The surface to be bound here combines positive charge with exposed backbone. A helix rich in lysine and arginine lies beside a beta strand, so a partner has to accommodate the charges, satisfy the strand's hydrogen-bonding groups and cover the nonpolar side chains between them. The target is a HicA family toxin from a type II toxin-antitoxin system in Methanomicrobiales, possibly just one domain of it, and the partner is a 93-residue minibinder.

Target: MKLPVISGRKMVKVLHRKGWTAIRQTGSHVIMQKDDVPDELSIPQHDKLKPGIVHQCIEIAGLTENDF

Starting binder: QTLKSLLGKTETITLPDGKTISISPIEDEDPAKNGKPKMGLRIIVDDDDNDDNIKTIVANDPDVTVEELLKEAVKKGYISEKQAEEFLKKFQQ

Backbone model:
Amino acid sequence: MKLPVISGRKMVKVLHRKGWTAIRQTGSHVIMQKDDVPDELSIPQHDKLKPGIVHQCIEIAGLTENDF
Amino acid sequence: QTLKSLLGKTETITLPDGKTISISPIEDEDPAKNGKPKMGLRIIVDDDDNDDNIKTIVANDPDVTVEELLKEAVKKGYISEKQAEEFLKKFQQ
Repeated sequence: MKLPVISGRKMVKVLHRKGWTAIRQTGSHVIMQKDDVPDELSIPQHDKLKPGIVHQCIEIAGLTENDF
Repeated sequence: QTLKSLLGKTETITLPDGKTISISPIEDEDPAKNGKPKMGLRIIVDDDDNDDNIKTIVANDPDVTVEELLKEAVKKGYISEKQAEEFLKKFQQ
């Protein structure tokens, strides 16, 4: 899957559709959690997420092209 | 029941047009301060790709309840009074 260009707020919505819940906001980051997943995801609320963060979200949350 | 005990719980209602409203309790931390986090609600409307459809309500009172924040959401026009009643029942389960 090609790495999408996406904002932090859009990624929060994508993750939310996949069952992730925002539990904390701190500075410019939203911290998301999902039951039975040990990793938390820290999503910067920037207009364009860095590729490394996008890749991490895809890998940990099991995102596919259809989720975007 | 405390909002902190509800962290990680998202409640969702479906609107007649198939769109959804989801509400999640959250902690609001100011990284520049060592004070106690404030409690709040994050409200997401899943009807678009519009980033501005995410609303947050935060209270200064550390003992704020989900009912109080839902009433504040009604006052701000984020949800209807009927929707607030539905969400309150869901959070009290």

Nothing here is measured: the structures are predicted, and every verdict on binding is inferred from them. Each step makes three swaps in the reference, meaning the best binder so far, so no swap is tested alone. Residues belong to the binder unless marked as the target's.

## Step 1

L7Y, E27P and D48E together are predicted to be severely damaging. No reliable complex emerges, and the starting design stays the reference. Leu7 and Asp48 are loop residues that only graze the target, but Glu27, in the binder's second strand, pairs its backbone with target Ile23 and Gln25. Proline has no amide hydrogen to donate, making it the natural suspect.

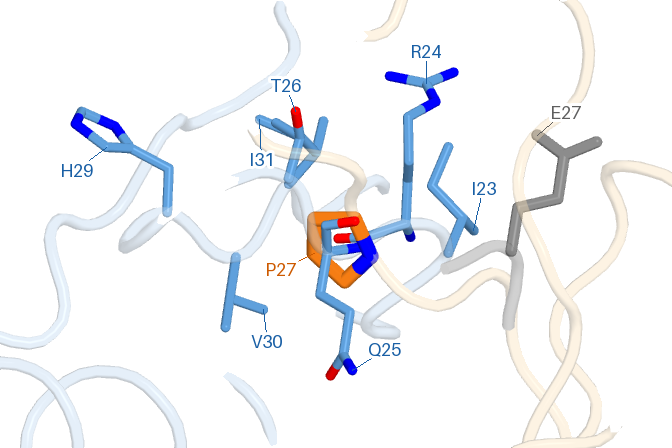
E27P, laid onto the earlier design's pose near target Ile23, Arg24 and Gln25, with the old side chain gray, the new one orange and target residues blue. Throughout, dashed lines are the polar contacts of just the one model drawn; a bond that most other predictions lack is treated as absent in the text.

## Step 2

With S24A, D28E and D48M, the design is far less likely to bind, by the model, and is dropped. In the reference, Asp28 hydrogen-bonds to target Gln25, while Ser24 and Asp48 make only slight contact. Glutamate's extra length could disrupt that bond, but without a dependable pose the cause stays open.

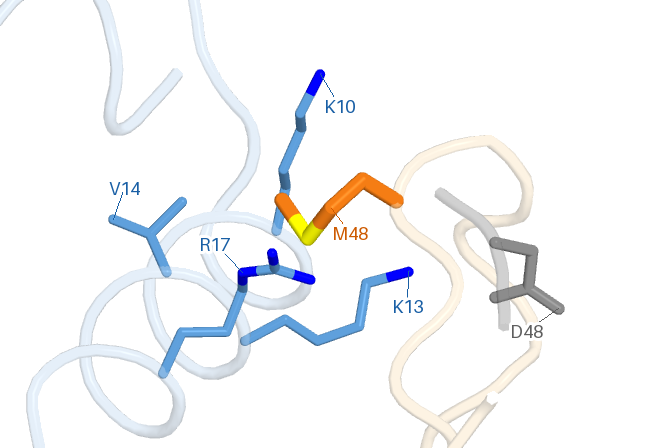
D48M beside target Lys10, Lys13, Val14 and Arg17.

## Step 3

P25L, I26Q and D28N are predicted to be tolerated, with no real gain, so the reference stands. All three lie in the second strand. Leu25 is as peripheral as the proline, Gln26 retains packing only on target Ile23, and Asn28 gives up the hydrogen bond to target Gln25. Glu29 trades its salt bridge with target Arg24 for a hydrogen bond to target Thr26. This stretch seems to allow some freedom in its side chains.

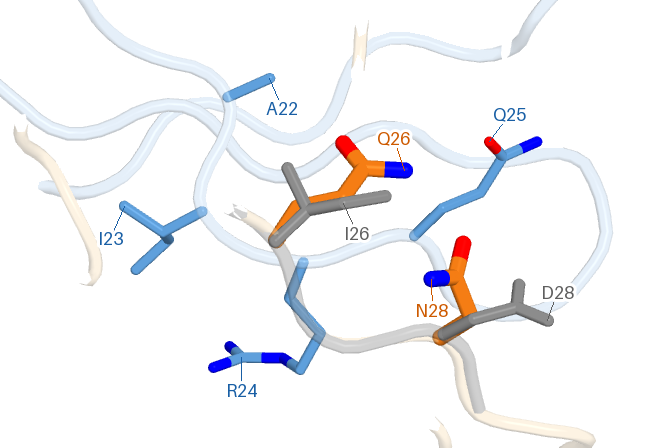
I26Q and D28N along target Ala22, Ile23, Arg24 and Gln25.

## Step 4

The variant with E29V, R42Y and V45I is expected to be a much stronger binder and becomes the reference. In the third strand, Arg42 only hydrogen-bonds to target Gln25, whereas Tyr42 packs against target Val12, Ala22 and Val30. Covering that nonpolar patch while removing a positive charge near a basic surface plausibly helps.

Val29, a good strand former, forfeits the salt bridge to target Arg24 but still leans on that residue. It keeps the backbone pairing with target Gln25 and adds a backbone hydrogen bond to target Thr26. Ile45 remains marginal.

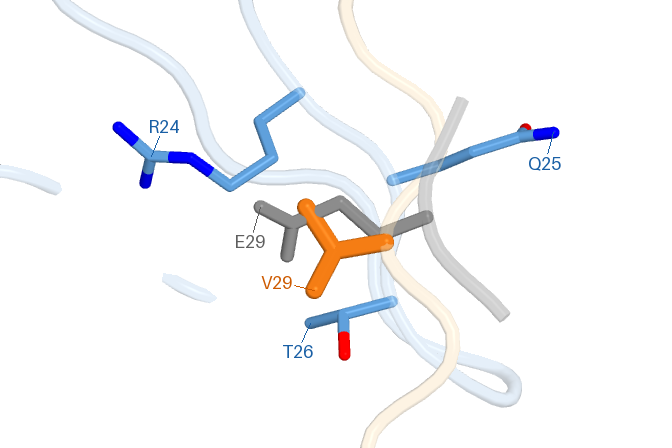
E29V against target Arg24, Gln25 and Thr26.

## Step 5

L7Y, S22E and D48A give a design that is far inferior by the score, and it is set aside. Glu22 preserves serine's hydrogen bond to target His16 and adds packing, while Tyr7 stays at the fringe. However, Ala48 cannot form the salt bridge that Asp48 makes with target Arg17 in this reference, and Thr10 loses its hydrogen bond to target Thr21. These polar losses may account for the decline.

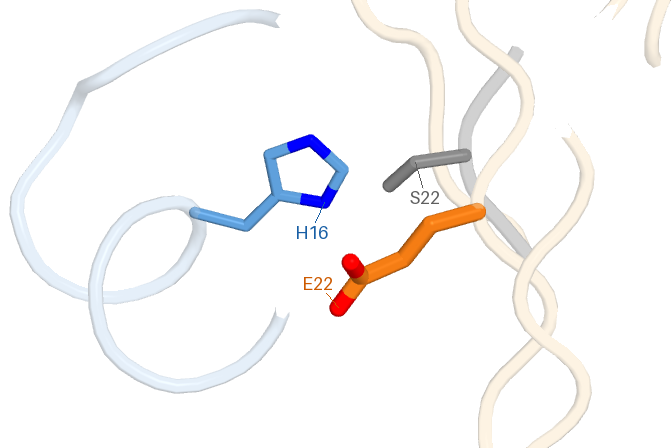
S22E next to target His16.

## Step 6

Next come T10Q, P25I and V58I, which are predicted to be advantageous and are carried forward. Gln10, in the first strand, packs on target Thr21 in place of threonine's hydrogen bond. Ile25 and Ile58 have little contact, but Ser24 now bonds to the backbone of target Ala22, and Ile54 makes a backbone hydrogen bond to target Arg9. Replacing proline may make the second strand more regular. The gain comes despite Asp52 losing a salt bridge to target Arg9.

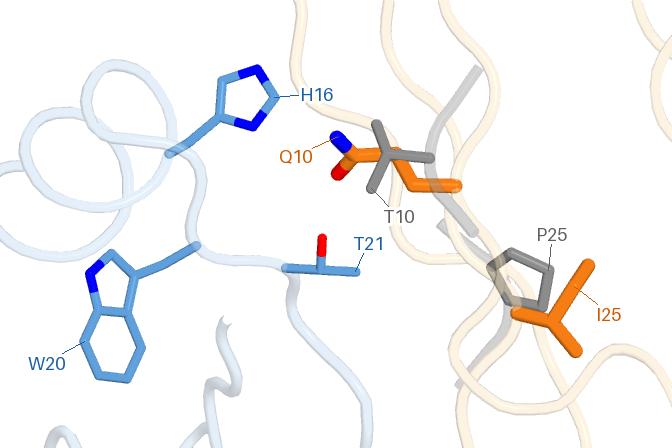
T10Q and P25I, with target His16, Trp20 and Thr21.

## Step 7

I26L, E27P and T56L make the design much less likely to bind, by the model, and are discarded. No trustworthy pose is found. The swaps alter Ile26, which rests on target Ala22 and Ile23, and the peripheral Thr56. Proline at 27 is shared with step 1, which again points toward broken strand pairing.

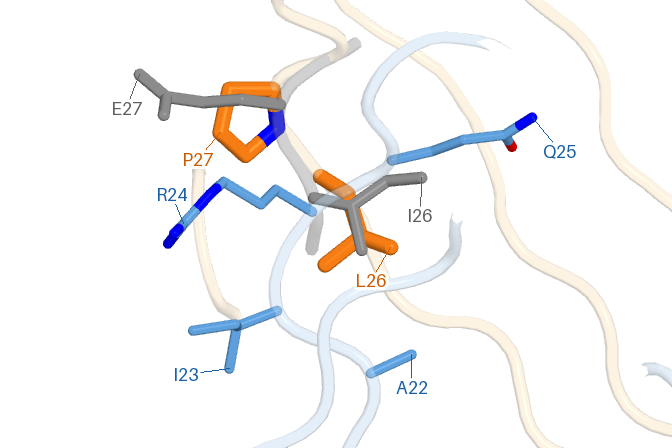
I26L and E27P alongside target Ala22, Ile23, Arg24 and Gln25.

## Step 8

Combining S22D, E27S and P31A yields what is expected to be a much weaker binder, so the reference holds. Asp22 maintains the contacts with target His16. Ser27 pairs with target Gln25 but no longer with target Ile23, and Ala31 leaves target Gly27, where the loop proline sits. Ser24 and Val29 also lose their bonds to target Ala22 and Thr26, respectively, suggesting a general loosening along the strand.

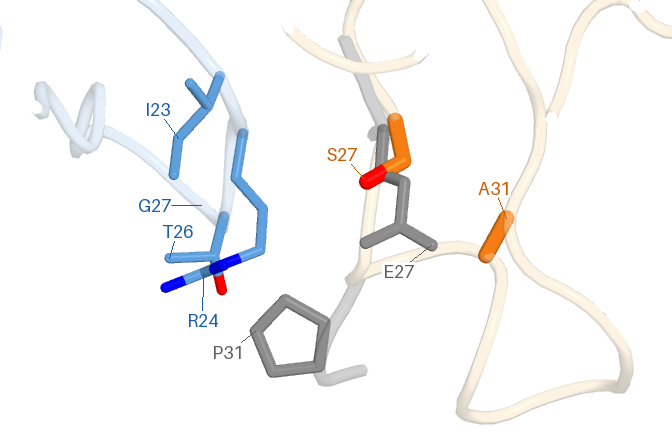
E27S and P31A near target Ile23, Arg24, Thr26 and Gly27.

## Step 9

L7I, Q10K and D47V come out about level by the score and are not adopted. Ile7 packs on target Ile23, and Lys10 reaches the backbone of target His16 and Trp20. Val47 loses a faint contact with target Lys13, and Pro31 leaves target Gly27. The extra positive charge may offset the new contacts.

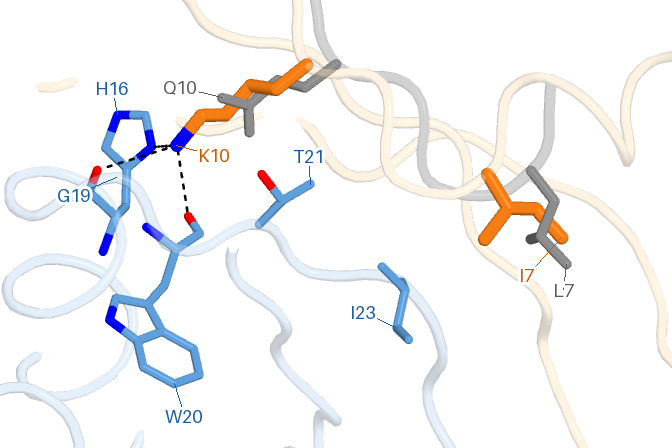
Q10K and L7I among target His16, Trp20, Thr21 and Ile23.

## Step 10

For E27F, D49E and I58L, the predicted effect is strongly damaging, and none is kept. Phe27 pairs only with target Gln25 and finds no packing for its ring. Glu49 loses the loop's salt bridge to target Lys10 despite carrying the same charge, so side-chain length may matter. Leu58 stays peripheral, while Val29 loses its contacts with target Arg24 and Thr26.

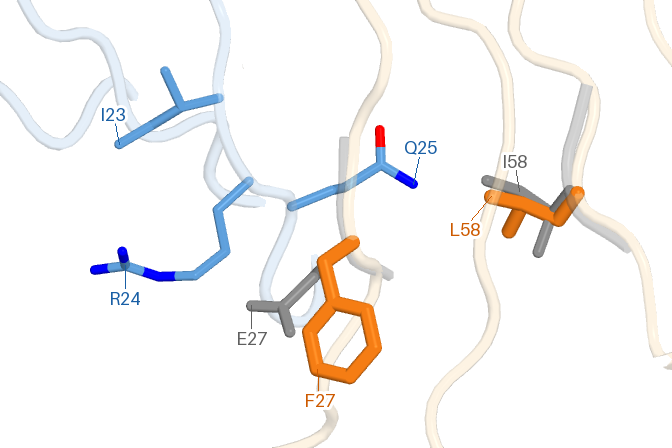
E27F and I58L, with target Ile23, Arg24 and Gln25.

## Step 11

A design carrying S24A, V29P and D49N is less likely to bind, by the model, and goes no further. Ala24 lacks the hydroxyl that bonds to the backbone of target Ala22. Pro29 still touches target Arg24 but loses the backbone bonds to target Gln25 and Thr26. Neutral Asn49 drops the salt bridge to target Lys10. Any of these could contribute.

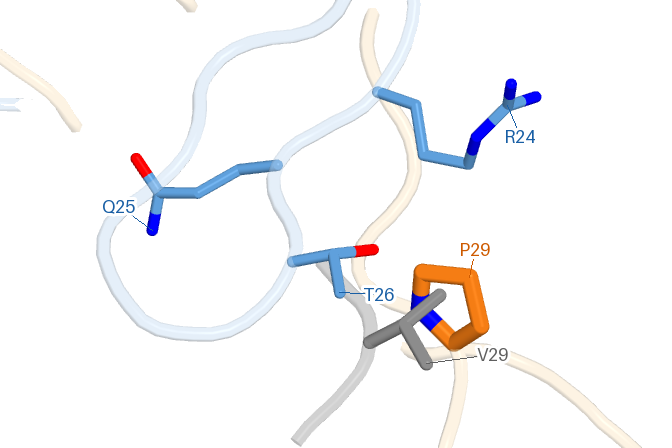
V29P facing target Arg24, Gln25 and Thr26.

## Step 12

E27D, D47G and D51Q produce a design that is superior by the score, and it takes over as the reference. Asp27 packs on target Arg24 and forms a salt bridge with it, while staying paired with target Gln25. It loses the backbone bond to target Ile23, just as serine and phenylalanine do, so that loss alone cannot explain steps 8 and 10.

In the loop, Gly47 has no lasting contact, and Gln51 relinquishes aspartate's contacts with target Ser7, Arg9 and Lys10. Asp46 loses its salt bridge to target Arg17, but Asp52 regains one to target Arg9. Well-placed acids appear to matter more than their number.

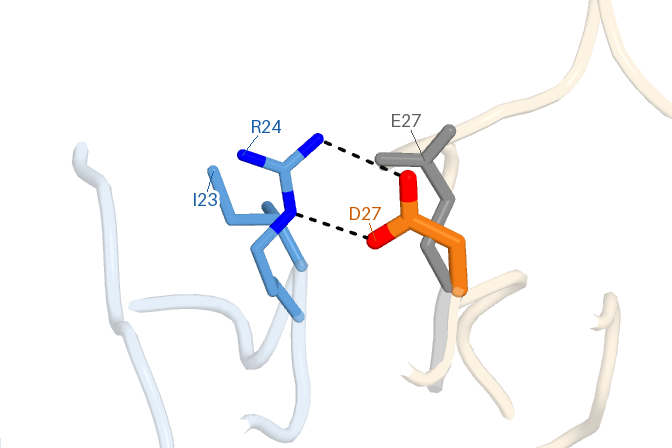
E27D beside target Ile23 and Arg24.

## Step 13

G8A, S24D and P31Y are expected to make a far weaker binder and are left behind. Ala8 gains packing on target Ile23. Asp24 keeps the bond to target Ala22 and adds one to target His16, while Ser22 loses its own bond to that histidine. Tyr31 makes no stable contact. The contacts do not readily explain so large a drop.

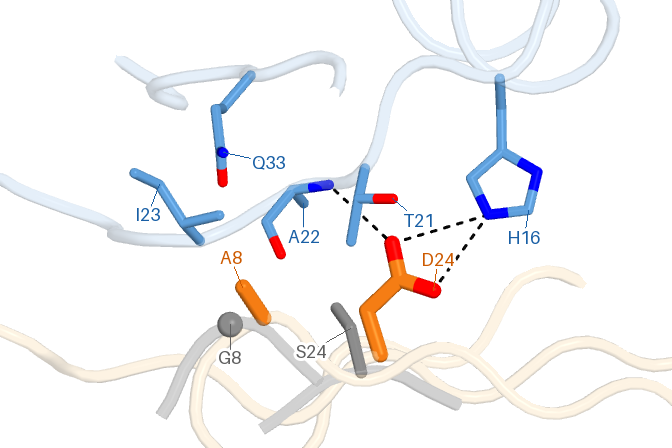
S24D and G8A near target His16, Thr21, Ala22 and Ile23.

## Step 14

Introducing Q10P, Y42K and D52K is predicted to be highly damaging, leaving the reference unchanged. There is no credible pose to inspect, but each swap has a chemical drawback. Pro10 interrupts a strand, Lys42 replaces the ring on the target's nonpolar patch with a charge, and Lys52 puts a positive group where aspartate pairs with target Arg9.

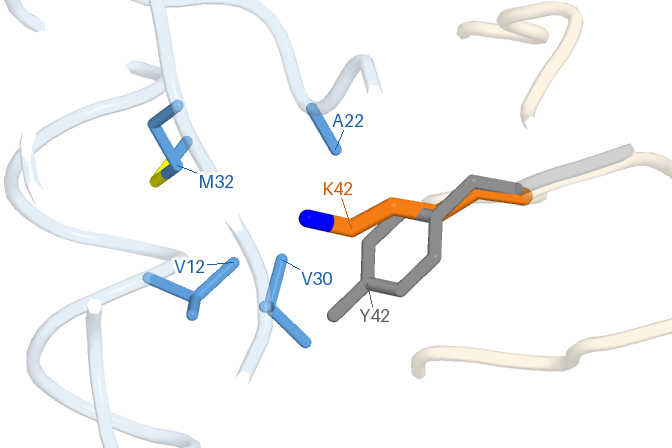
Y42K, laid onto the earlier design's pose by target Val12, Ala22, Val30 and Met32.

## Step 15

The D28S, P31L and D52Q variant is markedly inferior by the score and is not retained. Ser28 only brushes target Gln25, as the aspartate now does, and Leu31 loses proline's light contact. Gln52 lies against target Arg9 without a salt bridge, and Val29 loses its packing on target Arg24 and its bond to target Thr26. Both lost charge pairing and a shifted strand end could be involved.

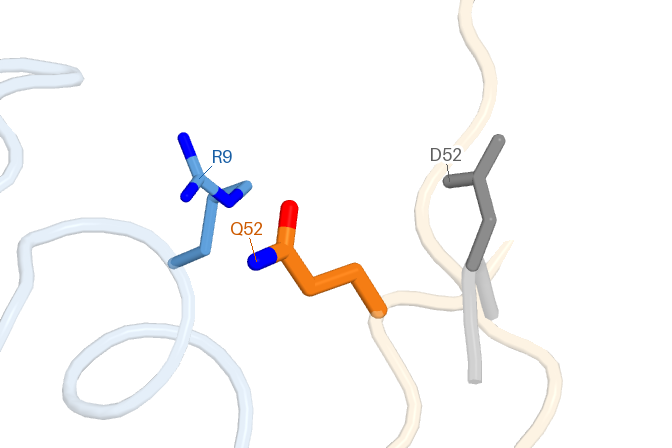
D52Q next to target Arg9.

## Step 16

With G8I, I25W and I54K, the binder is expected to be much weaker, and the reference stays. No convincing complex forms. In the fourth strand, Ile54 packs against target Arg9, Val12 and Lys13, where lysine would likely be repelled. Added bulk at the lightly contacting positions 8 and 25 may also interfere.

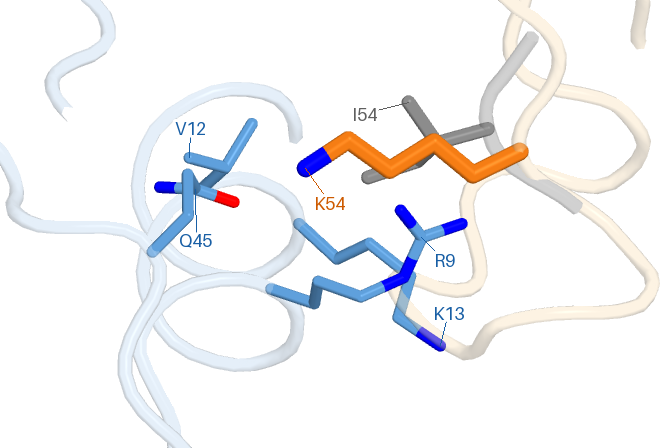
I54K, laid onto the earlier design's pose beside target Arg9, Val12 and Lys13.

## What the predictions favor

The best design is the one from step 12, accumulating T10Q, P25I, E27D, E29V, R42Y, V45I, D47G, D51Q and V58I. It is expected to be a far stronger binder than the start, and its interface is confidently predicted.

Final binder: QTLKSLLGKQETITLPDGKTISISIIDDVDPAKNGKPKMGLYIIIDGDDNQDNIKTIIANDPDVTVEELLKEAVKKGYISEKQAEEFLKKFQQ

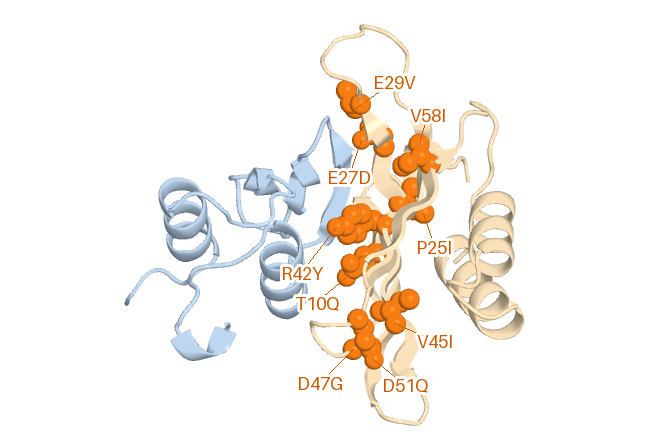
The whole final complex, with the target pale blue, the binder pale orange and side chains that differ from the start shown as orange spheres.

The predictions favor a binder strand that pairs with the target's, using the backbones of Asp27 and Val29 against target Gln25, with Ile26 resting on target Ile23. The nonpolar core is an aromatic Tyr42 over target Val12, Ala22 and Val30, joined by Ile44 on target His16 and Ile54 on the target helix.

Around that core, the preferred side chains are short and polar. Ser22 bonds to target His16 and Ser24 to the backbone of target Ala22, while aspartates at 27, 49 and 52 meet target Arg24, Lys10 and Arg9, respectively.

Although no swap is isolated, the results argue against proline at 27 or 29, lysine at 42, 52 or 54, and acids in place of the two serines. Pro31 also seems worth keeping, perhaps for loop shape, since every variant that replaces it is predicted to fare much worse.